# Reading a minibinder's interface with ComFB, edit by edit

The starting design is a 67-residue minibinder that lays its first and third helices against a mostly helical surface of the competence protein ComFB from Butyrivibrio. Every structure and binding effect described here is computed, and none is measured.

Target sequence, possibly one domain of the protein: MQLTNYMEKIVLDRLDTVLGMFPNICTCDECKQDIANLTLNHLPPKYTSSEKGAIFLNMEAQNKQYDAMVVQEIVKATNIISQNPRHPKN

Starting binder: SKFPKMIVRILKDGERSGDLMEAYNRLQDALEEAKADLAKETSPKERKELKNTIEVILILQDAILNQ

Structure prediction before any mutation:
């Protein structure tokens, strides 16, 4: 049995764009994971286990509602992580 | 860069107040400032940061318009 949270896909699609506006944030895999985890914990899940369910969720993303929700949460999570980073400034 | 903190503040204030038009207008002020900064910036790193900032602002504004 496999459950997929569609929000994970949207977060991964937008993560680099949002991180690119923060000048001093570490972009290594561990730091990206920290930010993605915190982001996902503040988003409502959108589980799907079918191809038809994934197609439906893509249509909602086209109206940009999920995109903005995700981008807002990434911005907030990145700000939090930047204040207590895993890798201090170098 | 002043923009991450500015955008975070705009988002938090908008969530608290529920005033989406004010959030949109503050994002518009930030957008105009970022575009002006980009027009003067010559550092490739800082230009990329400004371009990413502009893209984030546009995404956030578009969501408000589609409410």
């Amino acid at each position: 049995m496999q459950l997929t949270n569609y929000m994970e896909k949207i977060v991964l699609d937008r993560l680099d764009t949002v991180l690119g506006m923060f000048p001093n944030i570490c972009t290594c895999d561990e730091c990206k994971q920290d930010i993605a985890n915190l982001t996902l914990n503040h988003l409502p899940p959108k589980y799907t286990s079918s191809e038809k369910g994934a197609i439906f969720l893509n249509m909602e993303a086209q109206n940009k509602q999920y995109d903005a929700m995700v981008v807002q949460e990434i911005v907030k999570a990145t700000n939090i992580i930047s204040q207590n980073p895993r890798h201090p400034k170098n | 860069s002043k923009f991450p903190k500015m955008i975070v503040r705009i988002l938090k204030d908008g969530e608290r107040s529920g005033d989406l038009m004010e959030a949109y207008n503050r994002l518009q002020d930030a957008l105009e400032e970022a575009k002006a900064d980009l027009a003067k910036e010559t550092s490739p790193k800082e230009r990329k940061e400004l371009k990413n900032t502009i893209e984030v602002i546009l995404i956030l504004q578009d969501a408000i318009l589609n409410q």

On binder helix 1, P4 and I7 meet target M21, L11 rests on target Q72 and V75, and E15 forms a salt bridge with target K76. On helix 3, V56 sits against target V18 and M21, I59 and L60 cover target V71, and E55 pairs with target R14. Each step edits the best design so far, called the parent.

## Step 1: N to K at position 52

Q: What happens when N52, on binder helix 3, becomes lysine?

A: The variant comes out far behind in the prediction, so N52 stays. Asparagine lies against target G20 and M21; lysine keeps both and adds target T17. A long, charged chain may fit poorly so close to the target helix, though the contacts alone do not explain the loss.

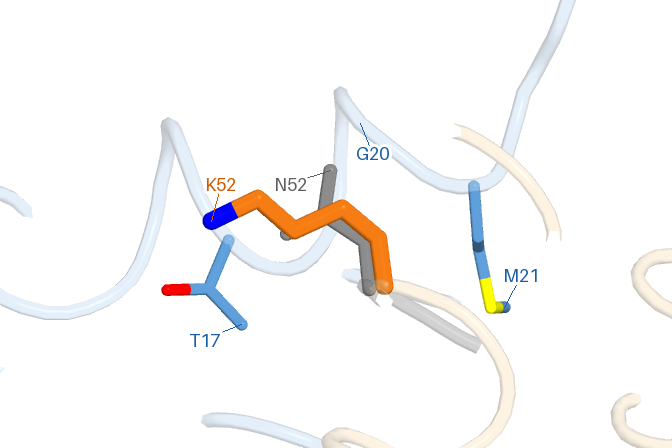
N to K at position 52, with the old side chain gray, the new one orange, and target T17, G20 and M21 blue. The close-ups each come from a single predicted structure, whose polar contacts are dashed; some don't hold up in repeat predictions, and the text doesn't count them.

## Step 2: E to M at position 49

Q: Does it matter if binder E49 gives way to methionine?

A: The edit is predicted to be harmless but no help, and the parent stands. Either side chain leans on P23 in a target loop, so removing the charge leaves that contact in place.

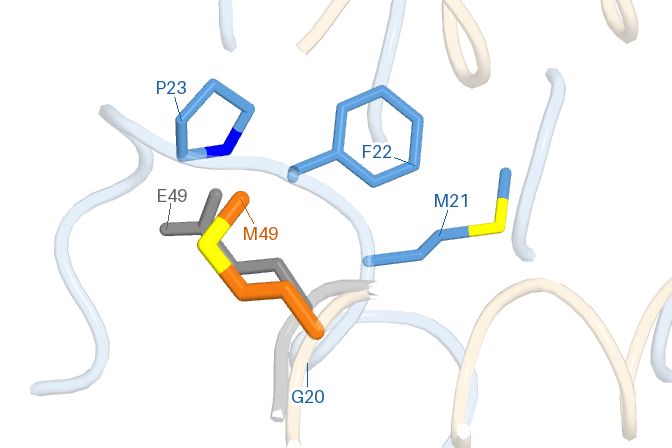
E to M at position 49, beside target G20, M21, F22 and P23.

## Step 3: V to T at position 56

Q: How does threonine compare with the similarly shaped V56 of the binder?

A: This design is expected to be a much weaker binder and is dropped. Valine nestles against target V18 and M21, whereas the variant cannot be placed reliably on the target. Threonine swaps a methyl for a hydroxyl, which is probably costly to bury among nonpolar neighbors.

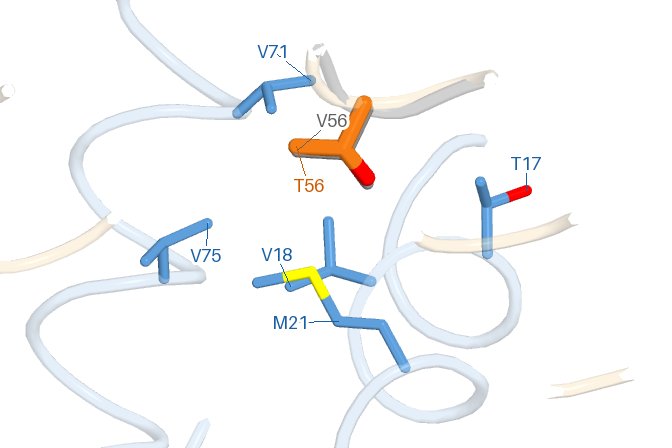
V to T at position 56, overlaid on the parent's pose, with target T17, V18, M21, V71 and V75.

## Step 4: P to F at position 4

Q: What does phenylalanine do in place of P4, early in binder helix 1?

A: It comes out behind in the prediction, and proline remains. The ring keeps proline's contacts with target M21 and F22 and extends to V75, T78 and N79. Meanwhile binder T53 meets target M21, and binder S1 leaves target P23. The added bulk may shift how this end of the binder sits.

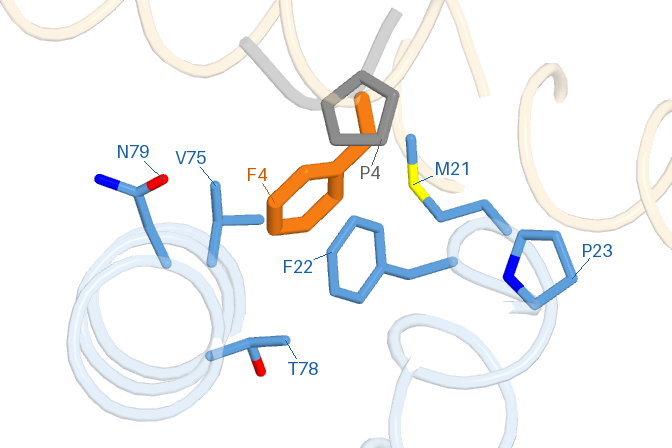
P to F at position 4, among target M21, F22, P23, V75, T78 and N79.

## Step 5: G to K at position 14

Q: And if G14, farther along that helix, becomes lysine?

A: The variant comes out ahead in the prediction and becomes the parent. Glycine has no lasting contact with the target, while lysine reaches target Q72 with a hydrogen bond. That bond is a plausible source of the gain, and lysine's greater preference for helices may contribute.

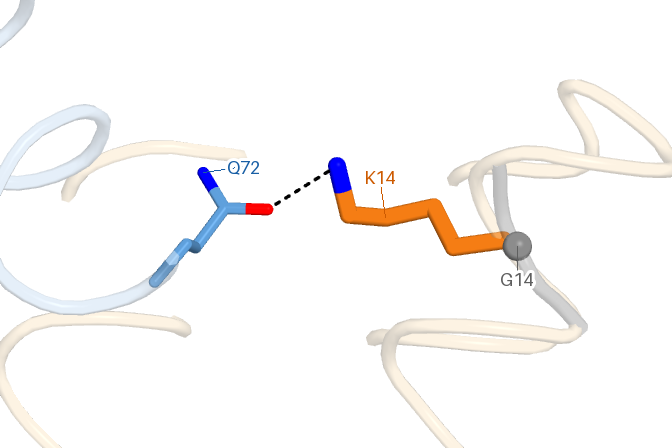
G to K at position 14, with target Q72.

## Step 6: E to R at position 49

Q: What follows from reversing the charge of binder E49 with arginine?

A: The edit is predicted to be helpful, and R49 joins K14 in the parent. Arginine keeps the contact with target P23 and also reaches M21. Binder T53 now touches target M21 as binder N52 leaves it, and binder A63 eases away from target A68. Either the new packing or the changed charge could be responsible.

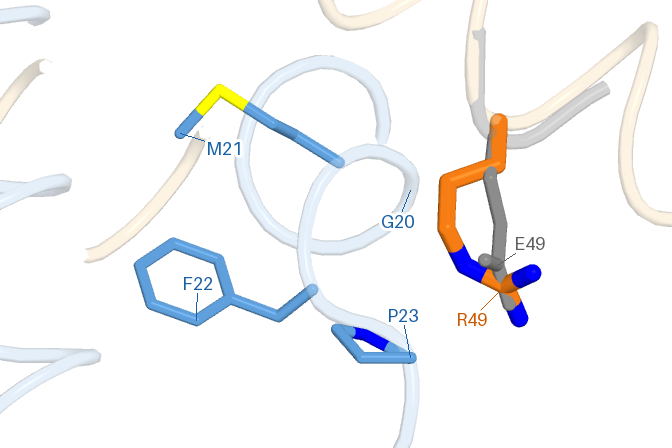
E to R at position 49, beside target G20, M21, F22 and P23.

## Step 7: E to T at position 55

Q: How does the binder fare with threonine replacing E55 on helix 3?

A: It comes out level in the prediction, so the parent keeps E55. Threonine still touches target T17 but gives up the salt bridge to target R14, while binder D62 picks up target K64. The bridge may be worth little, or the new contact may offset its loss.

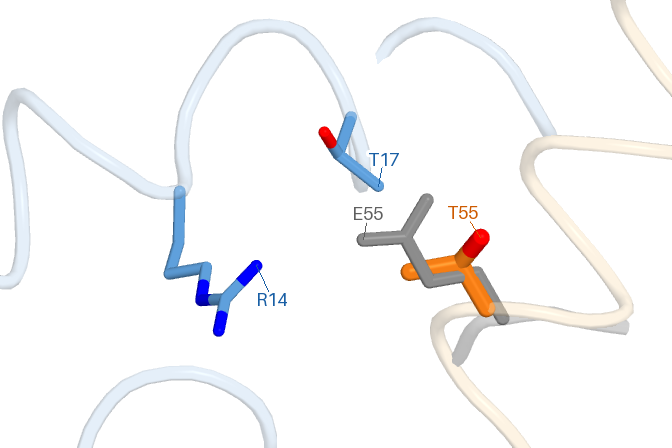
E to T at position 55, with target R14 and T17.

## Step 8: T to I at position 53

Q: Does changing binder T53 to isoleucine make a difference?

A: Predicted binding is about the same, and the edit is not kept. Both residues lie against target M21. Binder N52 regains target M21 and binder V56 adds target V71, but this extra packing brings no evident benefit.

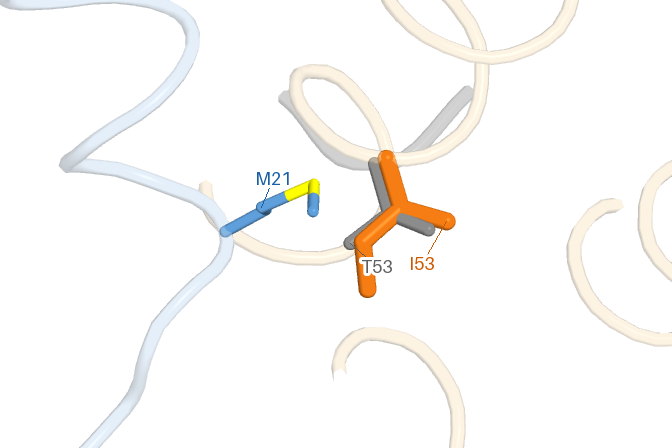
T to I at position 53, with target M21.

## Step 9: T to V at position 53

Q: What about valine for the same threonine?

A: This edit is predicted to be neutral, leaving T53 in place. Valine also touches target M21, as does binder N52 once more. The choice between hydroxyl and methyl, so consequential at binder position 56, seems unimportant here.

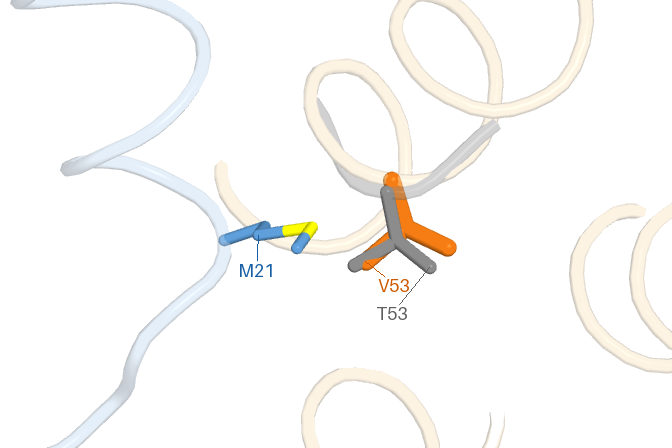
T to V at position 53, with target M21.

## Step 10: R to M at position 49

Q: Where does methionine stand against the parent's R49?

A: The two finish about even in the prediction, and arginine stays. Methionine holds on to target P23, but binder positions 49 and 53 both lose target M21, which binder N52 recovers. Methionine has now tied with both glutamate and arginine, in different parents, so a simple charge explanation for step 6 is doubtful.

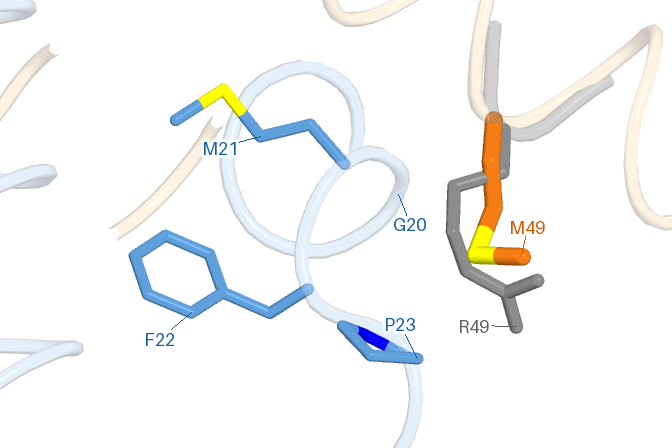
R to M at position 49, beside target G20, M21, F22 and P23.

## Step 11: V to F at position 56

Q: What comes of enlarging binder V56 to phenylalanine?

A: The edit is predicted to be very harmful and is discarded. Valine's fit against target V18 and M21 gives way to a complex with no dependable arrangement. Taken with step 3, this suggests a site that needs a side chain both compact and nonpolar.

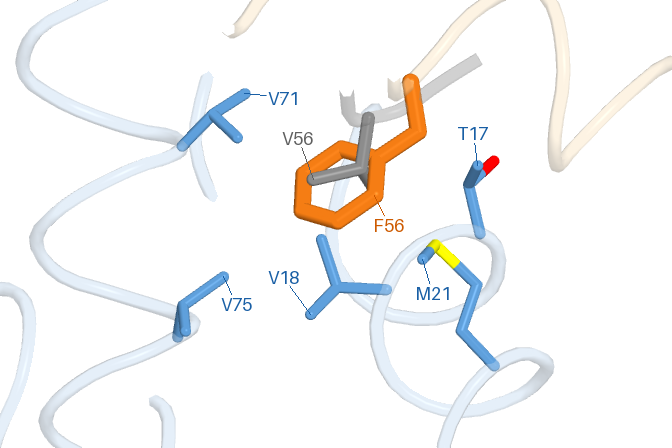
V to F at position 56, overlaid on the parent's pose, with target T17, V18, M21, V71 and V75.

## Step 12: R to F at position 49

Q: How does phenylalanine do in place of binder R49?

A: A much weaker binder is expected, so the parent is unchanged. The ring meets target G20 and P23, where arginine meets M21 and P23. Binder T53 also loses target M21, and binder A63 returns to target A68. Methionine gives up the same M21 contacts without penalty, so the rigid, bulky ring is the likelier problem.

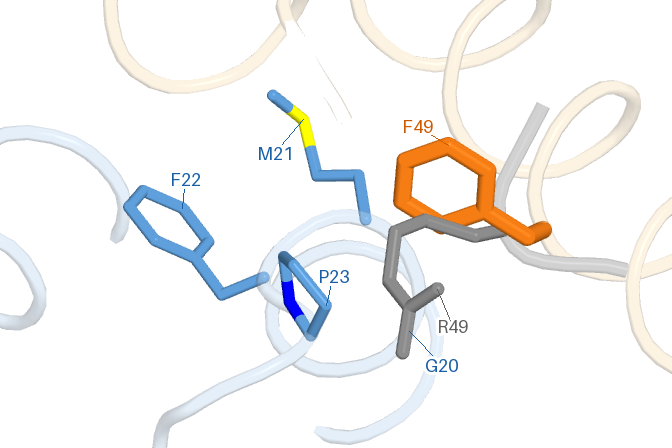
R to F at position 49, beside target G20, M21, F22 and P23.

## Step 13: A to G at position 63

Q: What if A63, late in binder helix 3, becomes glycine?

A: The result is expected to be a stronger binder, and G63 is carried forward. Alanine only grazes target Q65 and A68, and glycine only grazes K64 and A68. Elsewhere, binder E15 gains a hydrogen bond to target Q72, and binder N66 settles against target K64. Glycine usually costs helix stability, but losing the methyl may let the binder seat itself better.

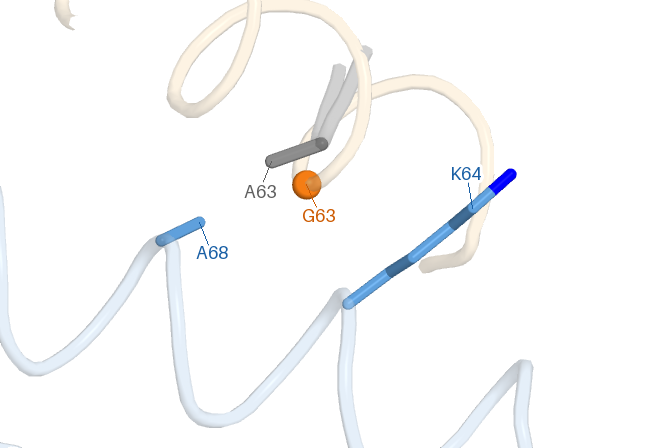
A to G at position 63, with target K64 and A68.

## Step 14: T to I at position 53

Q: With G63 in the parent, how does isoleucine compare with T53?

A: It draws level in the prediction and is set aside. Isoleucine keeps threonine's contact with target M21, binder N52 returns to that residue, and binder S1 slips off target P23. A greasier side chain again appears to offer nothing here.

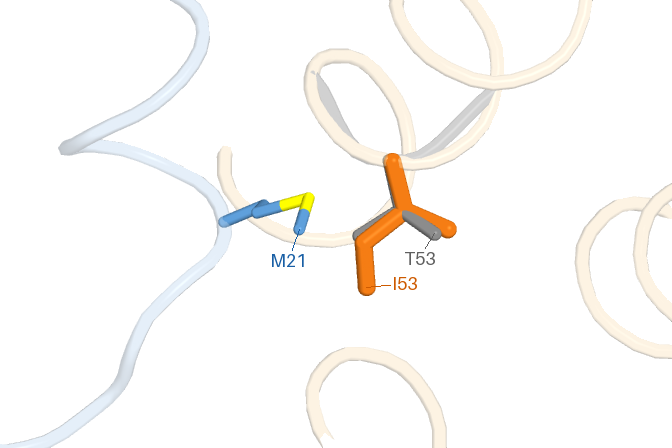
T to I at position 53, shown with target M21.

## Step 15: R to M at position 49

Q: And methionine for R49 in this same parent?

A: The edit is predicted to be harmless, with no gain to displace arginine. As in step 10, the contact with target P23 survives, while target M21 loses binder residues 49 and 53 and gains binder N52. These neighbors may be able to cover for one another.

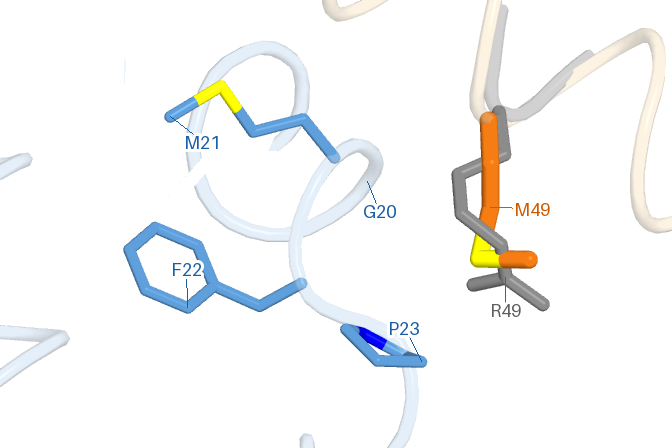
R to M at position 49, shown with target G20, M21, F22 and P23.

## Step 16: L to T at position 11

Q: What is the effect of turning L11, on binder helix 1, into threonine?

A: Expected binding hardly moves, and leucine is retained. Threonine keeps target Q72 but trades V75 for K76. Binder E15 stops packing against target K76, while binder L60 gains target A68. Leucine's contact with target V75 therefore looks replaceable.

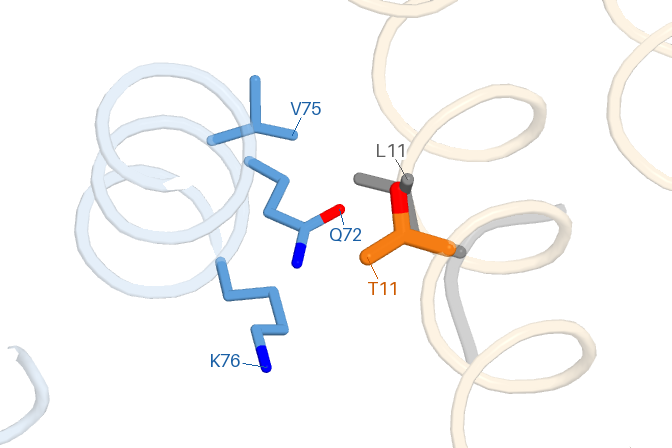
L to T at position 11, with target Q72, V75 and K76.

## Step 17: I to F at position 59

Q: How does phenylalanine serve in place of I59 on binder helix 3?

A: Neither design comes out ahead in the prediction, so I59 stays. Isoleucine touches target R14, D67, A68 and V71, and the ring keeps all but A68. Binder V56 gains target T17, and binder E55 loses its salt bridge to target R14. There seems to be more room here than at position 56.

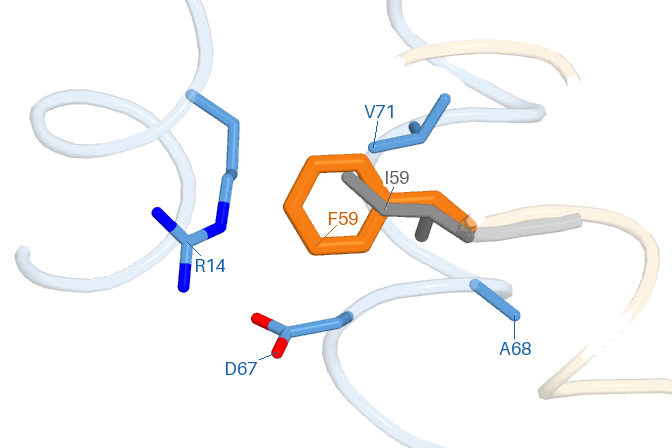
I to F at position 59, among target R14, D67, A68 and V71.

## The resulting design

The best design combines G to K at position 14, E to R at position 49 and A to G at position 63. It comes out far ahead of the start in the prediction, and its interface is modelled with confidence.

Final binder: SKFPKMIVRILKDKERSGDLMEAYNRLQDALEEAKADLAKETSPKERKRLKNTIEVILILQDGILNQ

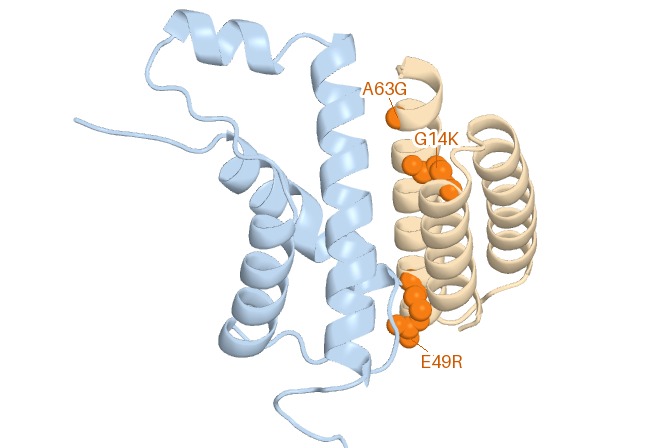
The whole final complex, with the target pale blue, the binder pale orange, and side chains that differ from the start as orange spheres.

## What this target wants from a binder

The predictions favor nonpolar cover for target V18, M21 and V71, supplied by binder P4, I7, V56, I59 and L60. Position 56 looks especially demanding: valine suits it, while both a polar counterpart and an aromatic ring fall far behind. By contrast, position 59 accepts phenylalanine, position 53 accepts threonine, valine or isoleucine, and position 11 accepts threonine.

Around that core, the predictions favor lysine at binder position 14, within hydrogen-bonding reach of target Q72, a flexible chain such as arginine or methionine at 49 beside target P23, and glycine at 63. Binder E15 and E55 form salt bridges with target K76 and R14 respectively, though the latter appears dispensable.

Besides the substitutions at 56, the edits to avoid are phenylalanine at binder positions 4 and 49 and lysine at 52. At positions 4 and 52, the larger side chain touches more of the target yet is predicted to bind more weakly, which suggests that fit matters more than reach.